# Nanobody substitutions at the surface of CutA

The target is the divalent-cation tolerance protein CutA from unclassified Candidatus Aminicenantes: MTQSNRSPLKTSFSLVLTTVPDQATGESLAHLLLEKRAAACVTIIGGGESFFWWEGKVQKEKELVILIKTKKDNFNQLVELISRHHPYEVPEIIALPIEAGFQPYLEWIKNETSLLNE

The starting binder is a 118-residue nanobody (VHH): QVQLVETGGGLVQAGGSLRLSCATSGFTFSRRSLGWYRQAPGKERELVASITRYGVPIYADSVKGRFTISRDNAKNTISLEMNSLKPDDTAVYYCNIFGPFRGPSDNWGQGTQVTVSS

Structure prediction before any mutation:
Amino acid sequence: MTQSNRSPLKTSFSLVLTTVPDQATGESLAHLLLEKRAAACVTIIGGGESFFWWEGKVQKEKELVILIKTKKDNFNQLVELISRHHPYEVPEIIALPIEAGFQPYLEWIKNETSLLNE
Amino acid sequence: QVQLVETGGGLVQAGGSLRLSCATSGFTFSRRSLGWYRQAPGKERELVASITRYGVPIYADSVKGRFTISRDNAKNTISLEMNSLKPDDTAVYYCNIFGPFRGPSDNWGQGTQVTVSS
């Protein structure tokens, strides 16, 4: 019995989210994370608006959502890279476990995030 | 009270250079990331370059290789060195600060006009 493509169990992979105030920041982070092999794929989604409390008021910010596909074990590396290169002092950096995925895609993530430190 | 004062704009021929300066006060400069923005008539304000509290620069694609952002924590200033100017760089240039977990503040200065003639 083969379970590789249909397993309901959580995988060793994560979708990590951050937000950025502009396209230039998003692209800078995407290049950094890929060059360091901290992520296999970084997707930038425009058109986001964040609503949150700050200084006693509900604030509204236009932002881009950054989706980072990587191994779970890379999370601490992602936090270090993002926090040092992000214009926010306290950027959103949160991980969602990838519960299941198309196995060839998951294998590709593994391969692209397991390459040599160069 | 946060204050941001832009200087150094002017009229310059295409291919020329300008250096913008932003004097700041009213916040802890060394803990904040800052950026330069520009707004041409009829267009939305866009990021030109930002610099993190750690001194890491981020550039819009349209200015990479031509503009250099820098910060001086002793003087509480950021600067934008603009080389190889093009008519498309014509805009009012503004500096601003990033919040701890948000984009630029709502407190924009008067800006400084940069006009690049062909």

The site spans helices, strands and loops of CutA. The nanobody's CDR2 lies against helical residues around target A24 and H85. All three CDRs meet the target loop from H86 to V90, and CDR3 also reaches strands bearing target F52, W54, Q59 and E61.

All structures, and whether each change helps or harms binding, come from computation, with no experimental check. Numbering is sequential along each chain and follows no antibody scheme. Every variant alters the nanobody of the best design so far and is compared with that design.

## T52→I

With T52→I in CDR2, the modelled interaction gets stronger. Threonine rests against target H85 alone, whereas isoleucine also reaches H86 and P87. The larger, nonpolar side chain probably fits these rings more closely. I52 is carried forward.

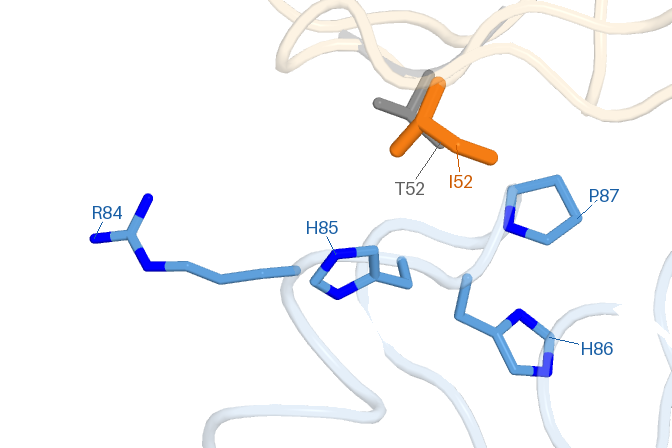
T52→I, with the old side chain in gray, the new one in orange, and target R84, H85, H86 and P87 in blue. Here and below, any dashes link polar atoms that lie close in one sampled model; the discussion ignores those that don't recur across predictions.

## I52→T, G99→R and P100→A

The variant combining I52→T in CDR2 with G99→R and P100→A in CDR3 is predicted to bind more weakly. Binder R99 gains a salt bridge to target E61, but T52 gives up target H86 and P87. Binder A100 keeps the backbone hydrogen bonds to target E89 and V90 while losing proline's contact with W54. Binder R53 and F98 also lose contacts. These losses may outweigh the new charge pair, and the variant is dropped.

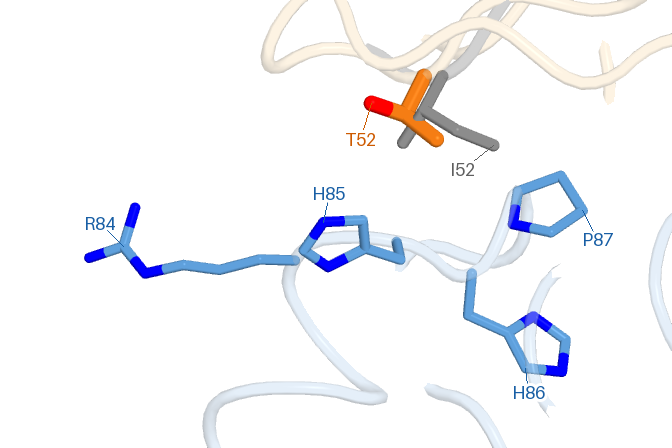
I52→T beside target R84, H85, H86 and P87.

## G103→A

G103→A in CDR3 is predicted to be highly deleterious. The glycine backbone hydrogen-bonds to target E61 and Y88, and the alanine variant cannot be placed reliably on CutA. The loop may need a backbone shape that glycine adopts more easily than other residues. G103 stays.

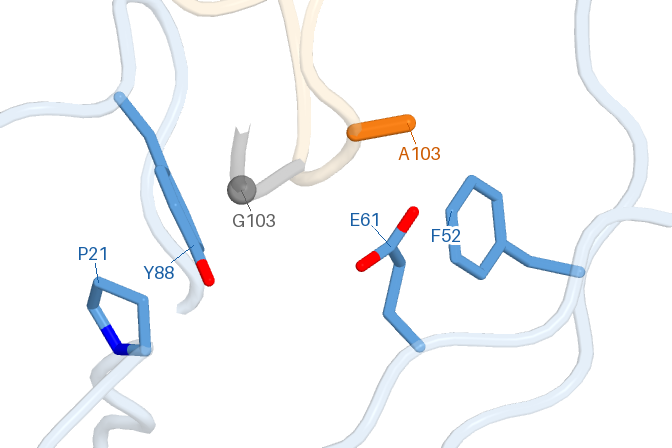
G103→A among target P21, F52, E61 and Y88.

## S33→I, R53→K and F98→L

Together, S33→I, R53→K and F98→L, one in each CDR, make the modelled interaction much weaker. Beforehand, binder S33 hydrogen-bonds to the target backbone at P87, binder R53 does so at S83, H86 and Y88, and binder F98 lies against target P21 and P87. Isoleucine lacks a hydroxyl, lysine has fewer hydrogen-bond donors, and leucine has no ring. Any of these could matter, but no dependable complex emerges to show which. None is kept.

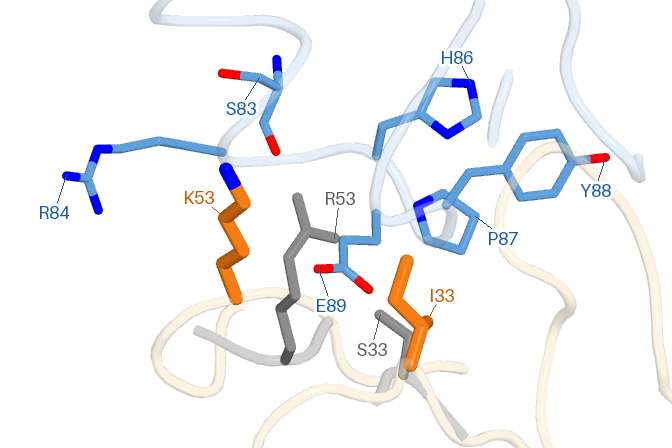
R53→K and S33→I, overlaid on the earlier design's pose, near target S83, H86, P87 and Y88.

## S33→G, Y59→D and R102→V

The combination of S33→G, Y59→D and R102→V is predicted to be severely damaging and is discarded. Its binding geometry is uncertain. Glycine removes the side chain that meets target P87, and valine cannot reproduce arginine's hydrogen bond to target Q59 or salt bridge to E61. Binder Y59, in CDR2, only grazes target A24, although a new charge there could also contribute.

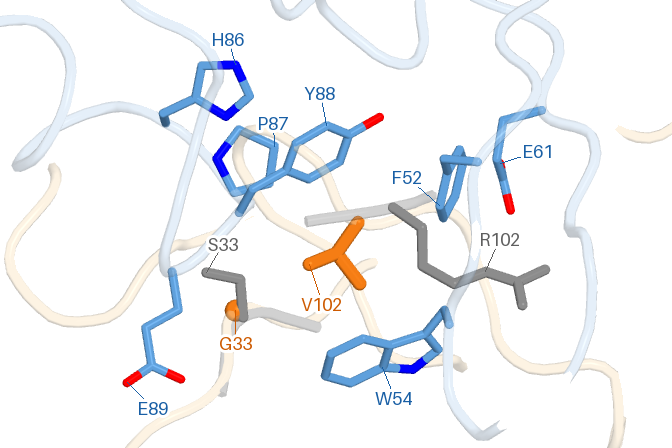
R102→V and S33→G, superimposed on the earlier pose, with target F52, W54, E61 and P87.

## G99→R, R102→K and D106→E

With G99→R, R102→K and D106→E, all in CDR3, the nanobody is predicted to bind more tightly. Where glycine made little contact, R99 lies against target W54 and takes over the bonds to Q59 and E61 previously made by binder R102. K102 settles against target F52 and E61 and forms a salt bridge with E63. The longer E106 hydrogen-bonds to target Q59, whereas aspartate had no lasting partner.

Some neighbouring contacts shift, but the loop now has separate positive residues for target E61 and E63, which plausibly suits this acidic patch. All three substitutions are carried forward, their individual shares unknown.

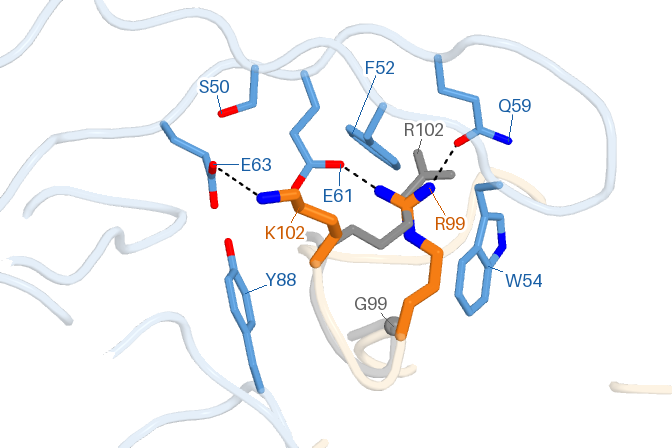
R102→K and G99→R facing target F52, W54, Q59, E61 and E63.

## Y54→I and V56→E

The CDR2 pair Y54→I and V56→E is predicted to be deleterious. Isoleucine only brushes target R84, on which the tyrosine rested, and glutamate loses valine's contact with target H85 without finding another partner. This edge seems to reward side chains that lie against the helix. Neither substitution is retained.

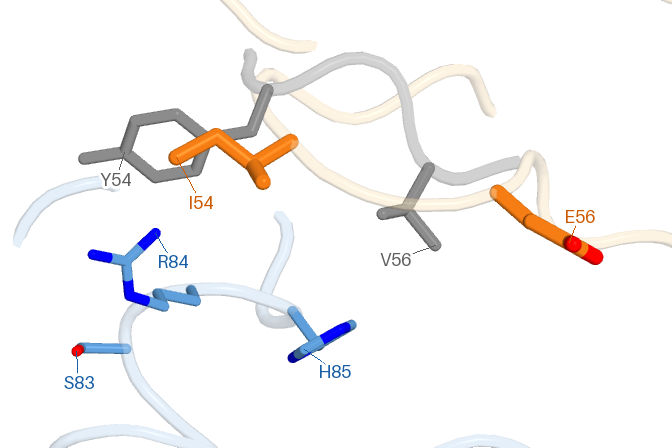
Y54→I and V56→E next to target S83, R84 and H85.

## R53→L

The modelled interaction gets far weaker with R53→L. Arginine hydrogen-bonds to the target backbone at S83, H86 and Y88 and leans on E89, while leucine makes no persistent contact. Nearby binder I52 and V56 lose packing too, suggesting that R53 anchors CDR2. The arginine stays.

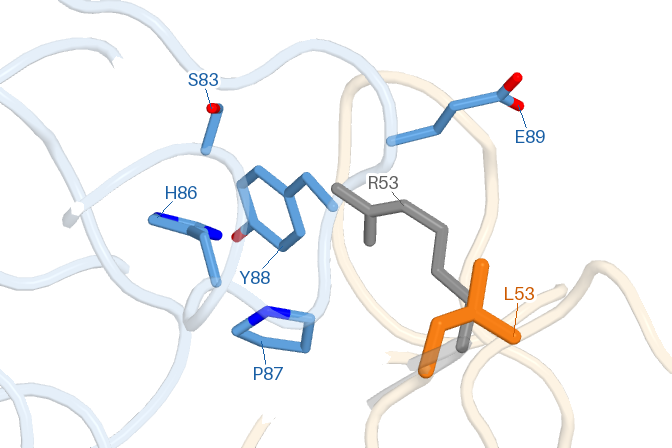
R53→L by target S83, H86, P87, Y88 and E89.

## S33→Y

The S33→Y variant is predicted to bind much more weakly and is set aside. Serine sits against target P87 and hydrogen-bonds to its backbone. Tyrosine also has a hydroxyl, but carries it beyond a bulky ring that probably does not fit. With no trustworthy placement of the variant, this remains an inference.

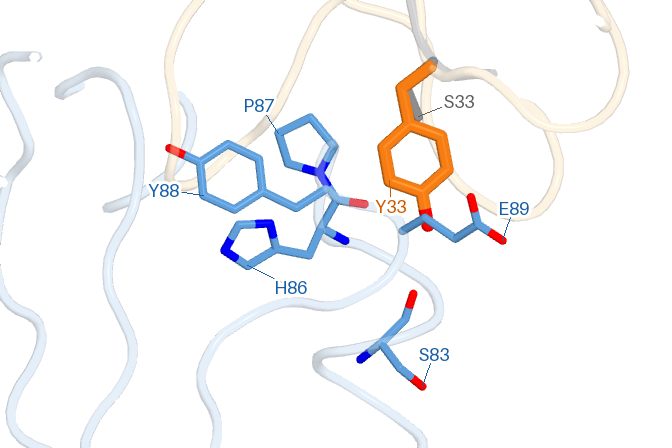
S33→Y, laid onto the earlier pose, near target H86, P87 and Y88.

## Y59→W, F98→Y and G103→Y

Introducing Y59→W, F98→Y and G103→Y is predicted to be strongly damaging. Binder position 59 still only skims target A24, and Y98 loses target P21. Y103 now touches P21 and E61 on the target, but the backbone hydrogen bond to E61 disappears, as does the bond from binder R99 to target Q59. The extra bulk may distort CDR3, and the variant is dropped.

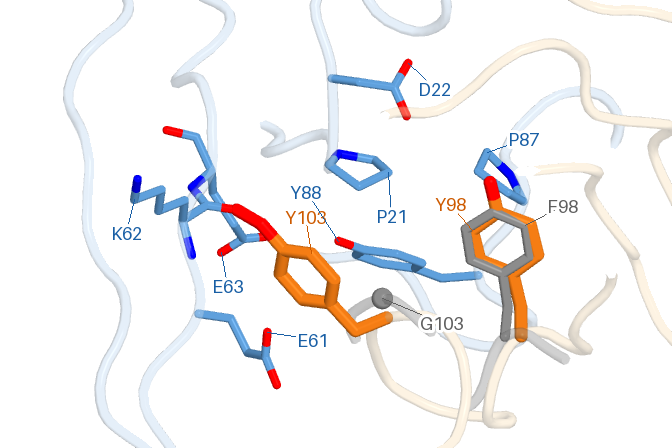
F98→Y and G103→Y with target P21, E61, P87 and Y88.

## R99→N

R99→N alone greatly weakens the modelled interaction and leaves the binding geometry unresolved. Asparagine is short and uncharged, so it cannot form the salt bridge to target E61 and is unlikely to span W54 and Q59 as arginine does. The current CDR3 appears to depend on R99, which stays.

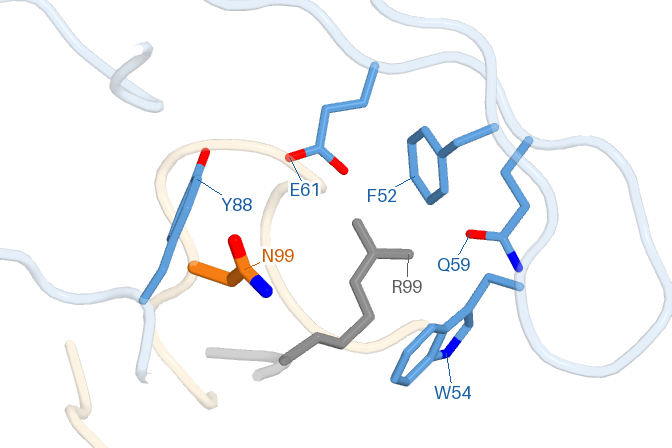
R99→N, overlaid on the earlier pose, beside target W54, Q59 and E61.

## I58→V

The conservative CDR2 substitution I58→V is predicted to be deleterious. Isoleucine covers A24, T25 and S28 on a target helix, while valine, one carbon smaller, no longer reaches T25. That lost packing is the likely cost, and I58 is retained.

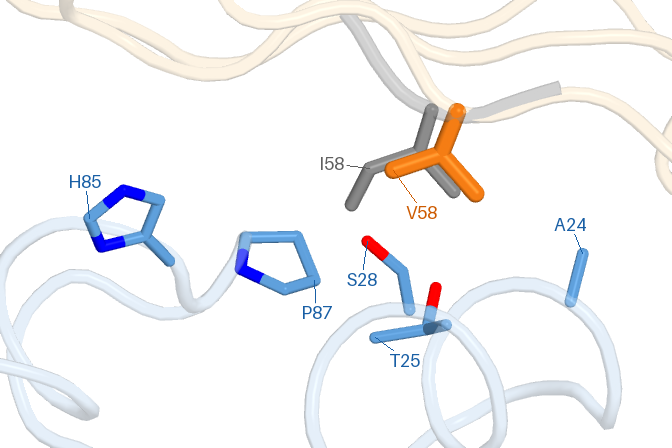
I58→V against target A24, T25 and S28.

## K102→Y

K102→Y is predicted to be roughly neutral. Tyrosine keeps the contact with target F52 but loses those with E61 and E63, including the salt bridge. The contacts do not explain why this costs so little, though the result suggests that the charge pair is dispensable. The best design so far keeps K102.

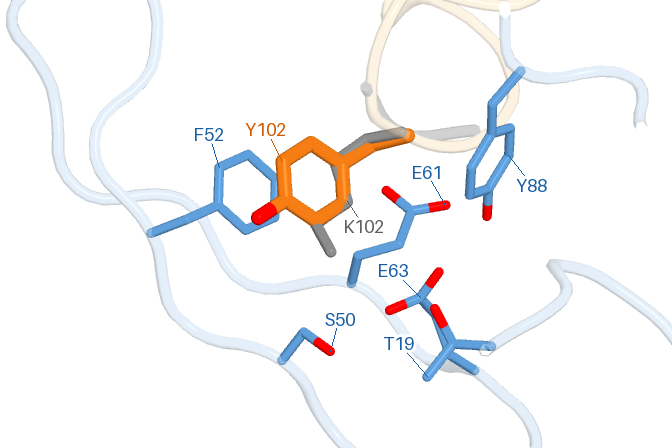
K102→Y among target F52, E61, E63 and Y88.

## F98→L

With F98→L on its own, the nanobody is predicted to bind far more weakly. Phenylalanine contacts target P21, P87 and Y88, and no reliable arrangement is found for the leucine variant. Aromatic faces pack well against proline and tyrosine rings, so shape probably matters here beyond hydrophobicity. F98 stays.

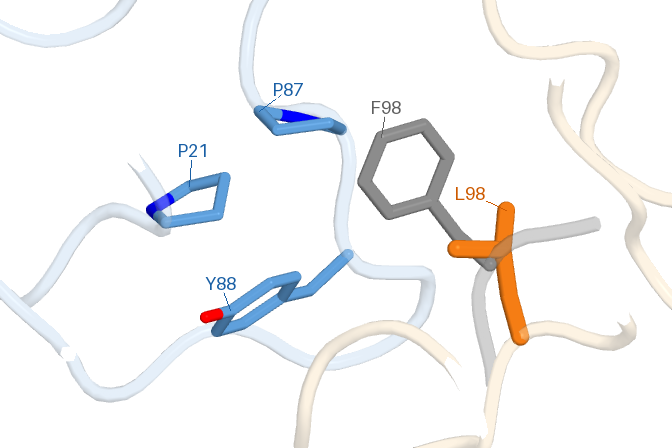
F98→L beside target P21, P87 and Y88.

## R31→Y and R99→H

Pairing R31→Y in CDR1 with R99→H is predicted to be highly deleterious. The variant has no well-defined position on CutA and is discarded. Binder R31 has only glancing contact with target E89, whereas R99 engages target W54, Q59 and E61. Given the asparagine result, the shorter, mostly uncharged histidine is the likelier cause, though it is not tested alone.

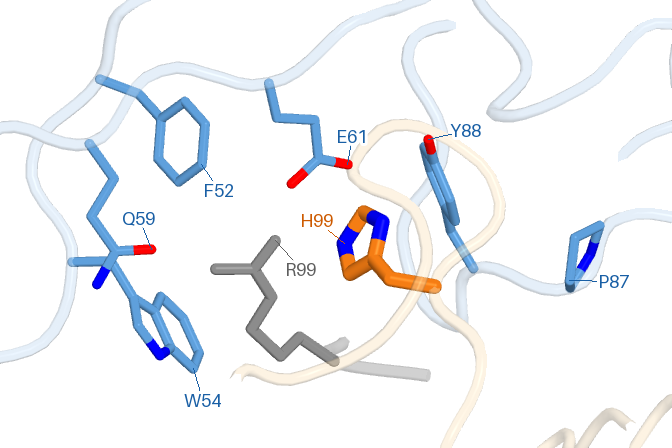
R99→H, superimposed on the earlier pose, near target W54, Q59 and E61.

## Y54→D and E106→Y

The modelled interaction gets weaker with Y54→D and E106→Y. Binder Y106 keeps a hydrogen bond to target Q59 and adds one to E61, but binder R99 loses its own bond to Q59. In CDR2, D54 scarcely reaches target R84, and V56 slips off target H85. Placing an acid near R84 does not appear to replace the tyrosine's packing. Neither substitution is kept.

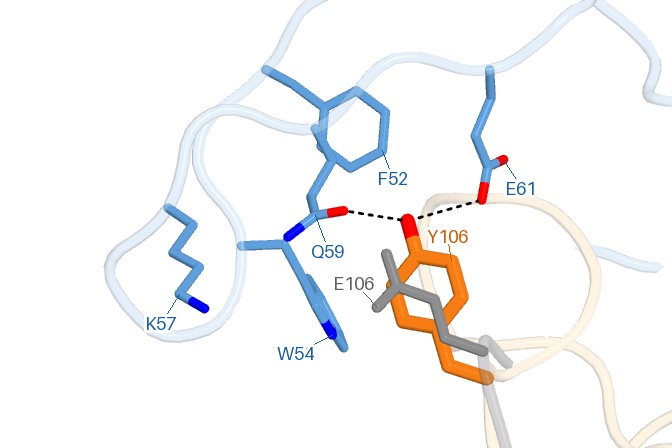
E106→Y with target W54, K57, Q59 and E61.

## V56→Y and P104→V

V56→Y in CDR2 together with P104→V in CDR3 is predicted to be beneficial. Y56 preserves the packing against target H85 and adds a hydrogen bond to S28. V104 lightly touches target E61, where proline had no regular contact.

Meanwhile, binder K102 trades target E61 for S50, Y88 and a hydrogen bond to T19, and binder G103 loses its backbone bond to E61. The gain could come from the tyrosine's reach, from CDR3 resettling without proline, or from both. Both substitutions are carried forward.

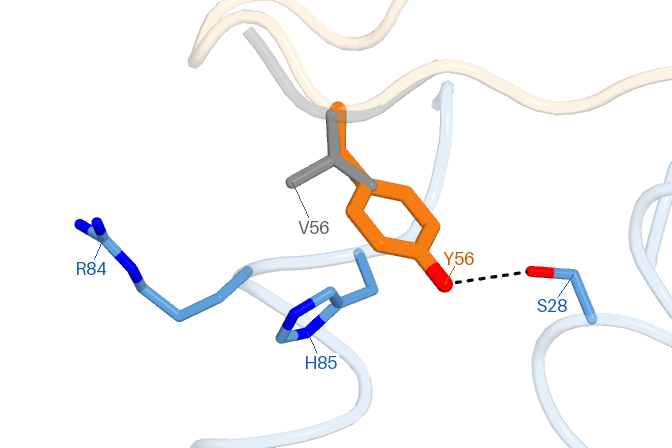
V56→Y beside target S28, R84 and H85.

## The resulting design

The overall best design has this sequence: QVQLVETGGGLVQAGGSLRLSCATSGFTFSRRSLGWYRQAPGKERELVASIIRYGYPIYADSVKGRFTISRDNAKNTISLEMNSLKPDDTAVYYCNIFRPFKGVSENWGQGTQVTVSS

It carries T52→I, V56→Y, G99→R, R102→K, P104→V and D106→E, and is predicted to bind much more tightly than the starting nanobody. In its confidently modelled interface, binder K102 forms salt bridges with target E63 and E92, and binder E106 pairs with target K57.

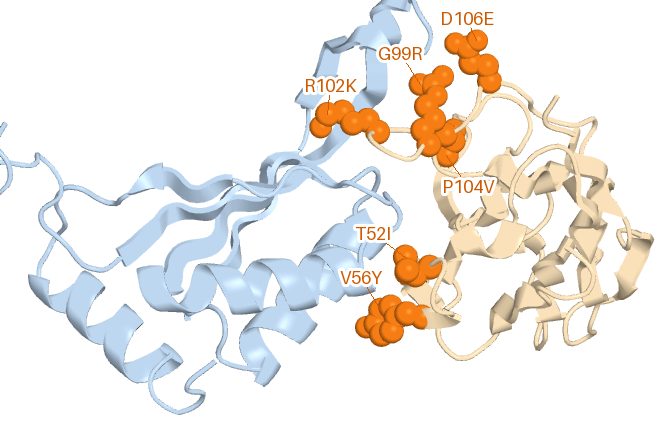
The whole final complex, with the target in pale blue, the binder in pale orange, and side chains that differ from the start as orange spheres.

## What CutA wants from a binder

Around the target loop containing P87, the predictions favor a small hydrogen-bonding serine at binder position 33, an arginine at 53 to reach the target backbone, and a phenylalanine at 98 among the target's rings. Along the helices they favor ample packing from CDR2, with isoleucine at 52 and 58 and tyrosine at 54 and 56. The evidence for those tyrosines comes only from combined substitutions.

On the strands, the predictions favor a long, positive arginine at binder position 99, lying against target W54 and pairing with E61, along with glycine at binder position 103. Position 102 is more permissive, accepting lysine or tyrosine against target F52.

The changes to avoid in the binder, according to the models, are added bulk at 33 or 103, loss of arginine at 53 or 99, loss of the ring at 98, and shorter side chains along the CDR2 packing surface. Even a single carbon, added at 103 or removed at 58, is predicted to weaken binding.